# Substitutions in an antibody Fv against a putative NADH dehydrogenase

An arginine projects from a strand of the target, a putative NADH dehydrogenase from Actinomycetota, and meets a glutamate from each chain of the starting antibody Fv. The structures described here and all effects on binding are model predictions, untested by any assay.

Target sequence: MSEPTSEEAPERMTIVAWSGDLDKMWPTLILGSTGAAYGMRTTIFFTFWGLFPLVRDDVRITGKNTMTKALAGMNRPGISHMKLSKLQMAGAGPWMMKKLARDDKVTDPKELLDMCLELDVNLWPCEMTMEMLGLRQDQLIDGVGTPVGAATALSEMSKSQINLFI

Starting design: VH: EVQLVQSGAEVKKPGASVKVSCKASGYIFNANGAHWVRQAPGQGLEWIGGIVPLAGRTYYRRKFQGRVTMTADTSTSTVYMELSSLRSEDTAVYYCARESKDKGTQTYLIDYWGQGTLVTVSS VL: DVQVTQSPSSLSASVGDRVTITCRSSQSIRELRRKADYSWYLHKPGKAPQLLIYDDTRRASGVPDRFSGSGSGTDFTLTISSLQPEDFATYYCLQELGMDYTFGQGTKVEIK

Co-folded model of the target and the binder:
Amino acid sequence: MSEPTSEEAPERMTIVAWSGDLDKMWPTLILGSTGAAYGMRTTIFFTFWGLFPLVRDDVRITGKNTMTKALAGMNRPGISHMKLSKLQMAGAGPWMMKKLARDDKVTDPKELLDMCLELDVNLWPCEMTMEMLGLRQDQLIDGVGTPVGAATALSEMSKSQINLFI
Amino acid sequence: EVQLVQSGAEVKKPGASVKVSCKASGYIFNANGAHWVRQAPGQGLEWIGGIVPLAGRTYYRRKFQGRVTMTADTSTSTVYMELSSLRSEDTAVYYCARESKDKGTQTYLIDYWGQGTLVTVSS
Amino acid sequence: DVQVTQSPSSLSASVGDRVTITCRSSQSIRELRRKADYSWYLHKPGKAPQLLIYDDTRRASGVPDRFSGSGSGTDFTLTISSLQPEDFATYYCLQELGMDYTFGQGTKVEIK
Repeated sequence: MSEPTSEEAPERMTIVAWSGDLDKMWPTLILGSTGAAYGMRTTIFFTFWGLFPLVRDDVRITGKNTMTKALAGMNRPGISHMKLSKLQMAGAGPWMMKKLARDDKVTDPKELLDMCLELDVNLWPCEMTMEMLGLRQDQLIDGVGTPVGAATALSEMSKSQINLFI
Repeated sequence: EVQLVQSGAEVKKPGASVKVSCKASGYIFNANGAHWVRQAPGQGLEWIGGIVPLAGRTYYRRKFQGRVTMTADTSTSTVYMELSSLRSEDTAVYYCARESKDKGTQTYLIDYWGQGTLVTVSS
Repeated sequence: DVQVTQSPSSLSASVGDRVTITCRSSQSIRELRRKADYSWYLHKPGKAPQLLIYDDTRRASGVPDRFSGSGSGTDFTLTISSLQPEDFATYYCLQELGMDYTFGQGTKVEIK
């Protein structure tokens, strides 16, 4: 007798999101919400700059030392403050991409994040990144899990059939 | 209040099929929703499989693959388990159970159980 | 197929005793290649199973602090620090590994 598996589709997906760039976070949230909609246990591990979209837009990171403050100041947290990896053009690029999405009725990243929350996607914030930047749980949006380390993320990836780094 | 209410006891002959229902109330029917577990007389608990109600995706223990079918009706918040080609050793109490997720750690647990449905297979 | 073995299979104890039940997977850590999660259930005749512990160590809502879970790798333990009259029941561990769930054979805790 064969193992109790779904031959047609994977049961788990894990995405490591290490960039907060608009053009990388957008597909991360598309795949995350889509996986959950198809019944997969779906986890997104947000680390380094990938954590910033989970930080509330009104939060200012003030880190514990000068280097941490400088790094945080150079990259603003919050999903509404994402930059493009290419074609940033002092903000014109992100604006144009968001306008094209609205004009074509494509779901924007904020809406996709809300869909991930609604579909019960696991949103795992990296413990090391939070410690480095002086972030607390209450500075993250609602519905985000408690901070996790790399060992827990790797354990989830070892259970997953789809593993992506975006 | 979370409740899982199962259909009544059934008596079947070998070779027949049985379909047990489990109606959920008091919570939002969620993506990792339901499991089926049985206990034969004098035996321990045995997991049969589970279903994700929204997607209709199923996961079966290998022993039952090919004989079990689990379905969900999201409009009535009801899950079903059908077991075919019944044998006397399939005589058991069949339970449905809810899977939920800890909000903080986002880990899964099977926390609420139905009252059980006795299925008797006798020649 | 993974088998999960509980020990002891039964025990006799008095009210106030400390009780320890161990759950062990038949697969070695290297053969598993995946992290498993463990939970513990209490089951009394004529009633549905009741969740005690999930995610290895976490108490379910409403479960008294005399119940605790511990362990790592393939060995996990349920401890009842001071047995109460309502605790005489059969206890099951449940291993979750990759959406595949395996119960131990059960441990019957009887009054001495």

Numbering is sequential along each chain rather than by an antibody scheme. Each step is compared with the working design, the best variant up to that point.

## Step 1: heavy-chain Y59H/G104V and light-chain E96W

Heavy-chain Y59 rests against target E11, heavy-chain G104 shares a backbone hydrogen bond with target T146, and light-chain E96 forms salt bridges with target R12 and R41, the arginine introduced above. Y59H/G104V with E96W leaves the Fv a far weaker predicted binder. No reliable complex emerges. Losing the acid between two arginines is a plausible cause, although the substitutions are not separated.

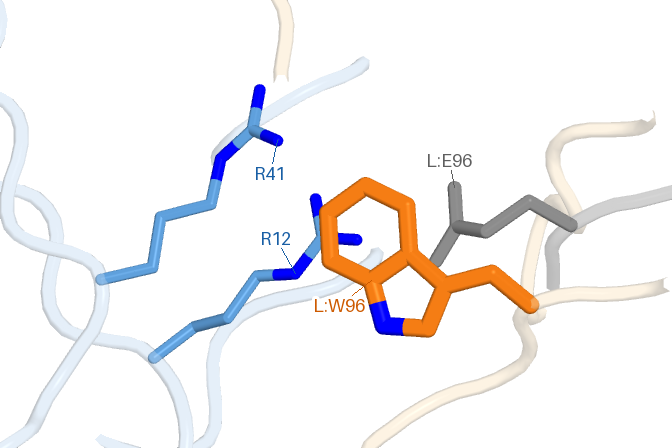
Light-chain E96W beside target R12 and R41, with the old side chain gray, the new one orange and target residues blue. Dashes in these pictures mark polar contacts in a single prediction; a bond that most other predictions lack is treated as absent in the text.

## Step 2: heavy-chain R57L/T105G and light-chain D37E

Heavy-chain R57 hydrogen-bonds to the backbone of target P10 and Y38, heavy-chain T105 grazes target W124 and T146, and light-chain D37 pairs with target K159. Where R57L/T105G and D37E are made, predicted affinity falls steeply. The Fv cannot be placed with confidence. Leucine cannot reproduce the arginine's hydrogen bonds, which may account for part of the loss.

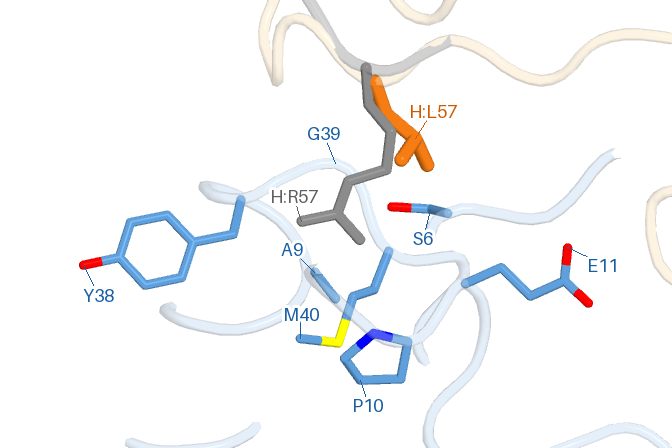
Heavy-chain R57L, overlaid on the earlier complex, near target P10, E11 and Y38.

## Step 3: heavy-chain T105V

Heavy-chain T105, in marginal contact with target W124 and T146, now changes alone. Versus the working design, the T105V variant is predicted to be much the weaker binder. It has no dependable binding geometry. Valine exchanges a hydroxyl for a methyl, so polarity may matter to this loop, but the sparse contacts do not explain so large an effect.

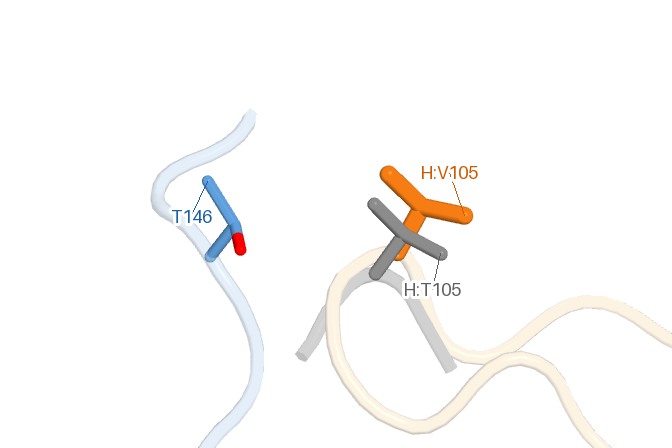
Heavy-chain T105V beside target T146.

## Step 4: heavy-chain E99D/Y108E

Heavy-chain E99 forms a salt bridge with target R41, and heavy-chain Y108 lies against the same arginine. E99D/Y108E is expected to weaken binding severely. No trustworthy arrangement is found. Negative charge near R41 increases, which suggests that charge alone cannot replace the reach of E99, the packing of Y108, or both.

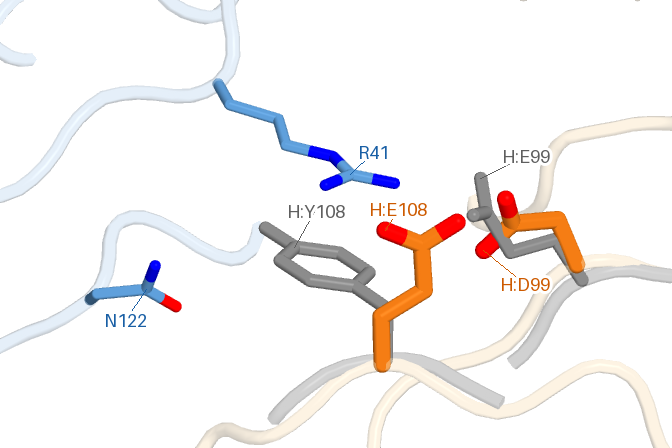
Heavy-chain E99D/Y108E, overlaid on the earlier complex, with target R41 and N122.

## Step 5: heavy-chain Y59L

Heavy-chain Y59, in CDR-H2, leans on target E11. Y59L on its own leaves the Fv a much poorer binder in the prediction. The complex is too uncertain to supply new contacts. At this stage the tyrosine may provide support against the target's E11 loop that the shorter, nonpolar leucine cannot.

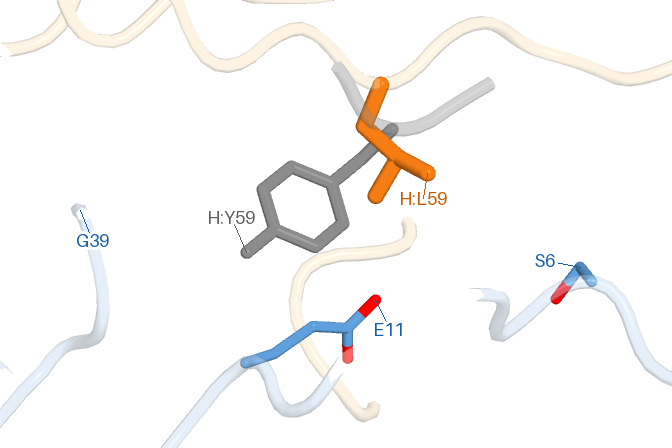
Heavy-chain Y59L near target S6, E11 and G39.

## Step 6: heavy-chain Q106T and light-chain D37E

Heavy-chain Q106 fits against target N122 and G145 and hydrogen-bonds to the backbone of L123 and G143, while light-chain D37 pairs with target K159. Where Q106T and D37E are made, computed affinity drops sharply, and the starting sequence remains the working design. The variant's placement is unresolved. Threonine may be too short to reach the target backbone, or glutamate too long for the lysine pairing.

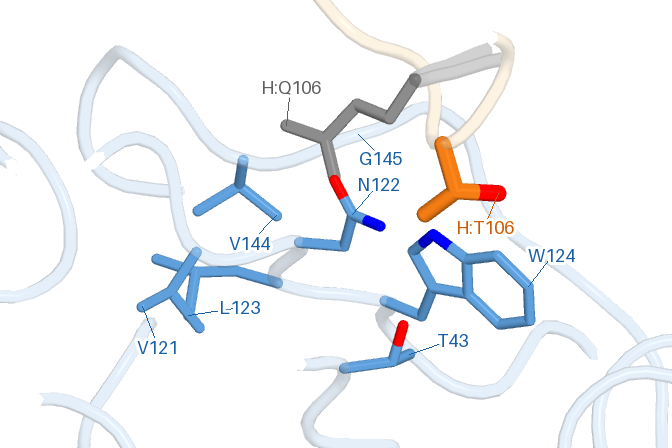
Heavy-chain Q106T, overlaid on the earlier complex, near target N122, L123 and G145.

## Step 7: heavy-chain G33R

Heavy-chain G33, in CDR-H1, has no persistent contact with the target. Versus the working design, the G33R variant is predicted to be the stronger binder, and it is carried forward.

The arginine forms a salt bridge with target E11, hydrogen-bonds to the backbone of E11 and G39, and lies against R41. Heavy-chain Y108 gains a hydrogen bond to target N122, while heavy-chain Q106 loses its bond to target G143. The added contacts apparently outweigh the cost of a positive charge beside R41.

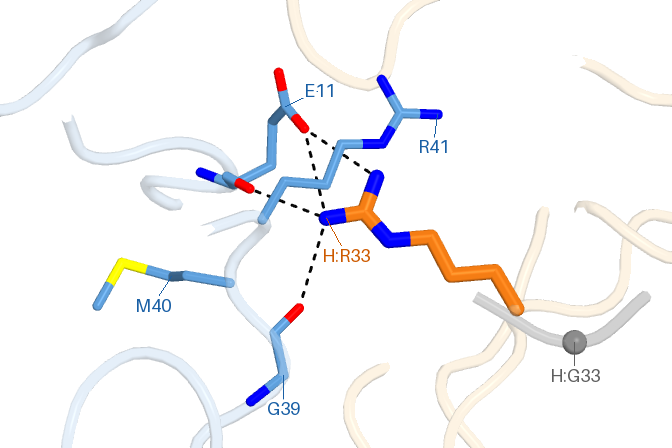
Heavy-chain G33R among target E11, G39, M40 and R41.

## Step 8: heavy-chain Y108T and light-chain R34Y

Heavy-chain Y108 touches target R41 and hydrogen-bonds to N122, and light-chain R34 lies along target K159 and Q161. Y108T with R34Y is expected to improve binding greatly, and both enter the working design.

Heavy-chain T108 packs against target R41 and hydrogen-bonds to it, while light-chain Y34 covers target K159, S160 and Q161. Heavy-chain F29 and K101 also settle against target D120. Replacing a cation beside K159 with a neutral ring plausibly relieves repulsion, but neither substitution can be credited alone.

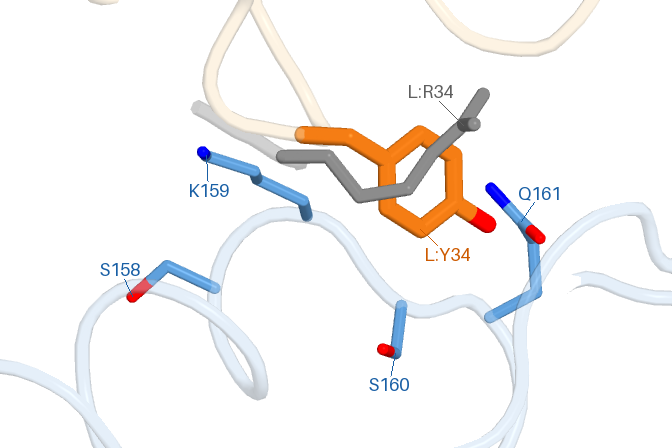
Light-chain R34Y beside target S158, K159, S160 and Q161.

## Step 9: heavy-chain Q106H and light-chain K35N

Heavy-chain Q106 now contacts target N122, W124 and G145 and bonds to the backbone of L123 and, once again, G143. Light-chain K35 hydrogen-bonds to target S155 and the S158 backbone, and touches K159. Q106H with K35N leaves the Fv a far weaker modelled binder.

The Fv shifts on the target. Heavy-chain H106 bonds instead to target W124 and T146, heavy-chain G104 loses its backbone bond to T146, and light-chain N35 makes no lasting contact. The histidine's new interactions seem not to compensate for the anchors lost on both chains.

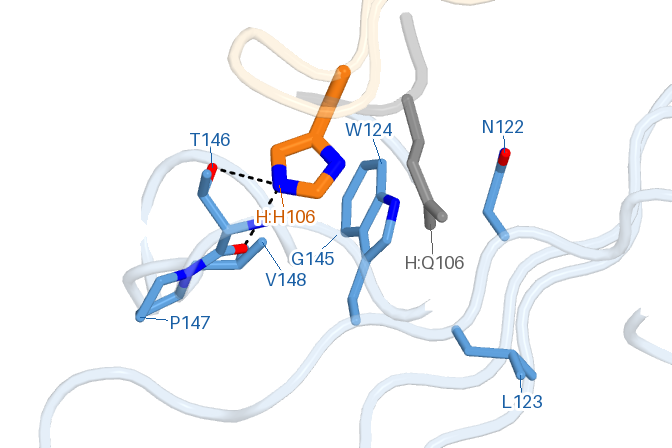
Heavy-chain Q106H near target N122, W124, G145 and T146.

## Step 10: heavy-chain N32Q/Y59A

Heavy-chain N32 only brushes target D120, and heavy-chain Y59 no longer has a stable target contact. Where N32Q/Y59A is made, predicted affinity is roughly preserved, and the working design stays unchanged.

Heavy-chain Q32 hydrogen-bonds to target D120, while contacts elsewhere are both gained and lost. The contrast with step 5 suggests that the tyrosine matters less once heavy-chain R33 engages target E11, although the two substitutions could also offset each other.

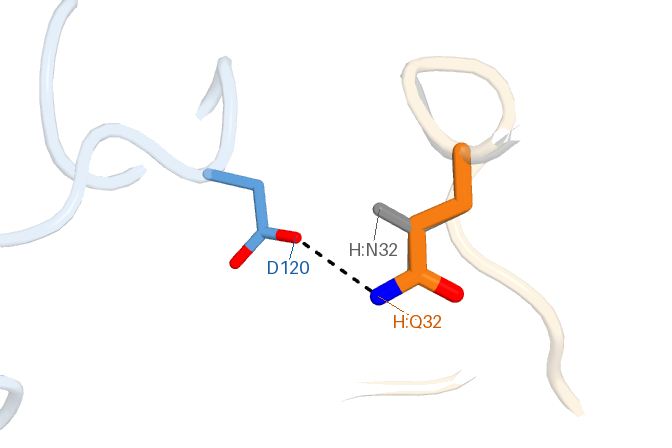
Heavy-chain N32Q beside target D120.

## Step 11: heavy-chain R57S/Q106T/T108K

On the heavy chain, R57 bonds to the backbone of target A9 and P10, Q106 to that of target L123 and G143, and T108 to target R41. Versus the working design, the R57S/Q106T/T108K variant is computed to be by far the weaker binder. No convincing complex forms. The shorter residues probably forfeit bonds to the target backbone, and lysine may repel R41.

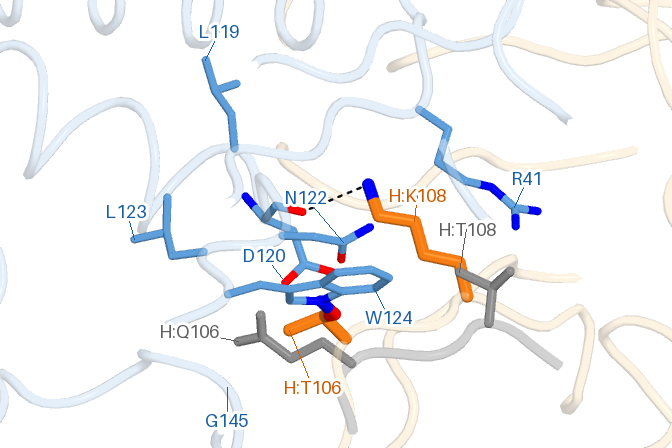
Heavy-chain Q106T/T108K near target R41, N122, L123 and W124.

## Step 12: heavy-chain R33G/V52A

Heavy-chain R33 pairs with target E11 and lies against R41, while heavy-chain V52 covers target G39. R33G/V52A is expected to weaken binding drastically. The binding mode becomes uncertain. The loss agrees with step 7, where arginine outperforms glycine, and trimming the valine may add to it.

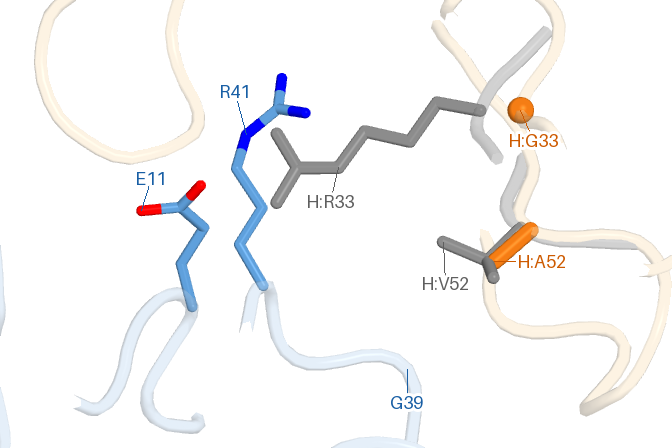
Heavy-chain R33G/V52A, overlaid on the earlier complex, with target E11, G39 and R41.

## Step 13: light-chain I29Y

Light-chain I29, in CDR-L1, makes no regular contact with the target. I29Y leaves the Fv a weaker predicted binder. The tyrosine finds no partner either, while heavy-chain F29 loses contact with target D120 and light-chain D37 gains a salt bridge to target R12. These changes offer no clear explanation, and an indirect effect on loop shape is possible.

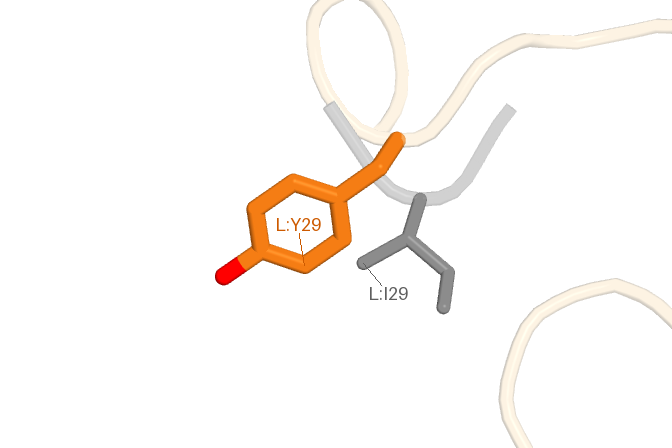
Light-chain I29Y, with no target residue near enough to draw.

## Step 14: heavy-chain F29S/T107M/T108Y

On the heavy chain, F29 rests on target E118, L119 and D120, T107 has no consistent partner, and T108 bonds to target R41. Where F29S/T107M/T108Y is made, modelled affinity climbs, and the variant becomes the working design.

S29 hydrogen-bonds to target D120, M107 lies against target W124, and the restored Y108 contacts target R41 and bonds to N122. Methionine's flexible, nonpolar side chain suits an indole ring, though its contribution is not isolated. The tyrosine's return hints that the gain in step 8 may owe more to light-chain R34Y than to heavy-chain Y108T.

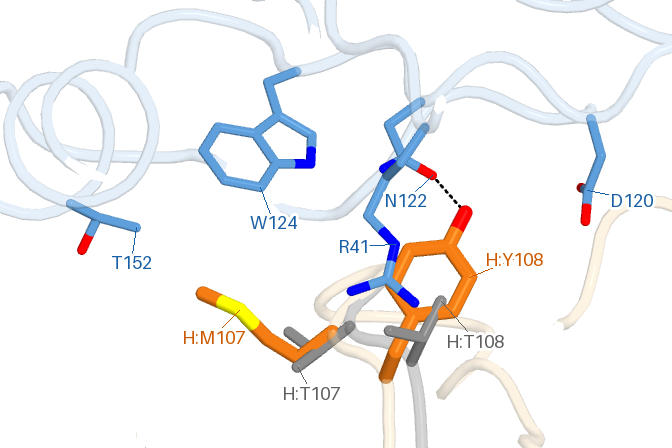
Heavy-chain T107M/T108Y near target R41, N122 and W124.

## Step 15: heavy-chain T105E and light-chain M99F

Heavy-chain T105 skims target W124 and T146, and light-chain M99 sits against target E11. Versus the working design, the variant with T105E and M99F is predicted to be the weaker binder.

Both new residues keep these contacts, but heavy-chain R33 loses its salt bridge to target E11, and heavy-chain S29 its bond to target D120. The rigid ring may disturb E11, or the loop may prefer threonine, as step 3 suggests.

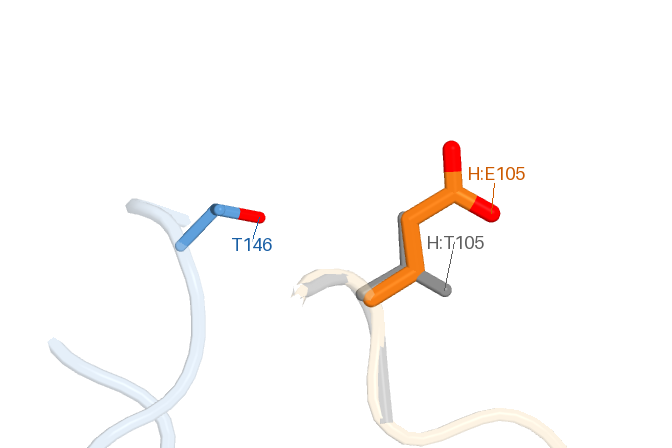
Heavy-chain T105E beside target T146.

## Step 16: heavy-chain S29T/K101D and light-chain Y34W

Heavy-chain S29 bonds to target D120, heavy-chain K101 forms a salt bridge with that aspartate and bonds to its backbone and to target N122, and light-chain Y34 covers target K159 to Q161. S29T/K101D with Y34W is expected to weaken binding greatly. No interface can be assigned reliably. Charge reversal beside D120 is the readiest explanation, though the other substitutions may contribute.

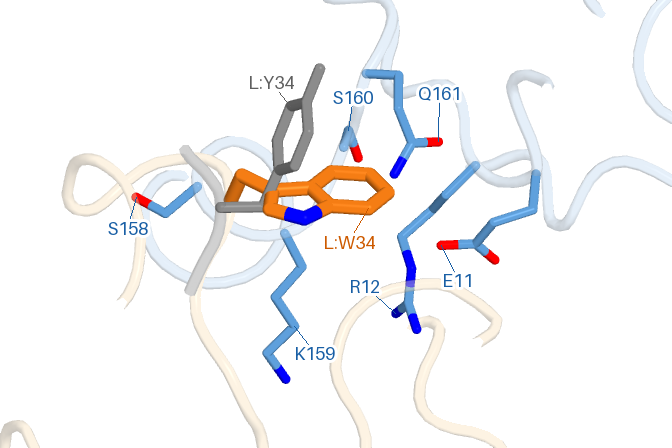
Light-chain Y34W, overlaid on the earlier complex, near target K159, S160 and Q161.

## Step 17: heavy-chain Y108R and light-chain D55I/E96G

Heavy-chain Y108 contacts target R41 and N122, light-chain D55 pairs with target K159, and light-chain E96 bridges target R12 and R41. Y108R with D55I/E96G leaves the Fv a far weaker binder by computation. Its position on the target is ill defined. Removing two acids and adding an arginine probably spoils the charge match with this basic surface.

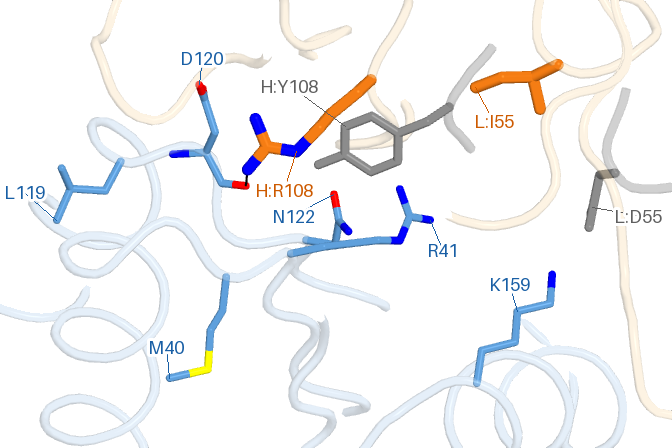
Heavy-chain Y108R and light-chain D55I near target R41, N122 and K159.

## Heavy-chain F29S/G33R/T107M with light-chain R34Y

The best design overall is that of step 14, which is predicted to bind far better than the start. It carries heavy-chain F29S/G33R/T107M and light-chain R34Y, with heavy-chain position 108 back at tyrosine.

Final design: VH: EVQLVQSGAEVKKPGASVKVSCKASGYISNANRAHWVRQAPGQGLEWIGGIVPLAGRTYYRRKFQGRVTMTADTSTSTVYMELSSLRSEDTAVYYCARESKDKGTQMYLIDYWGQGTLVTVSS VL: DVQVTQSPSSLSASVGDRVTITCRSSQSIRELRYKADYSWYLHKPGKAPQLLIYDDTRRASGVPDRFSGSGSGTDFTLTISSLQPEDFATYYCLQELGMDYTFGQGTKVEIK

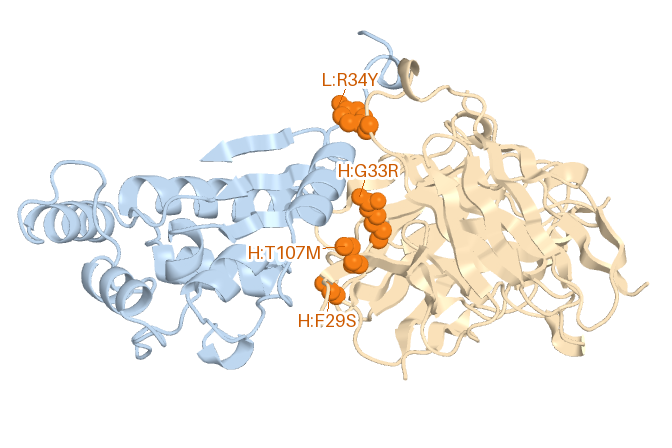
The whole final complex, with the target pale blue, the binder pale orange and side chains that differ from the start as orange spheres.

The predictions favor acids facing the target's basic residues: heavy-chain E99 at R41, light-chain E96 at R12 and R41, and light-chain D37 and D55 at K159. Target E11 and D120 are matched in turn by the long cations of heavy-chain R33 and K101. Of these, only R33 is tested in isolation.

The favored design also reaches exposed target backbone with long hydrogen-bonding side chains, heavy-chain R57 and Q106, and keeps heavy-chain G104 and T105 beside target T146. Packing comes from heavy-chain M107 on target W124, heavy-chain Y108 on target R41 and N122, and a neutral aromatic, light-chain Y34, over target K159 to Q161. The small, polar heavy-chain S29 adds a bond to target D120.

The predictions argue against removing or reversing the paired charges, shortening the side chains that bond to backbone, and placing a charge at heavy-chain position 108, although this evidence comes mostly from combined substitutions. They also discourage treating sparsely contacting positions as free to vary, since heavy-chain T105V and light-chain I29Y each lower predicted affinity on their own.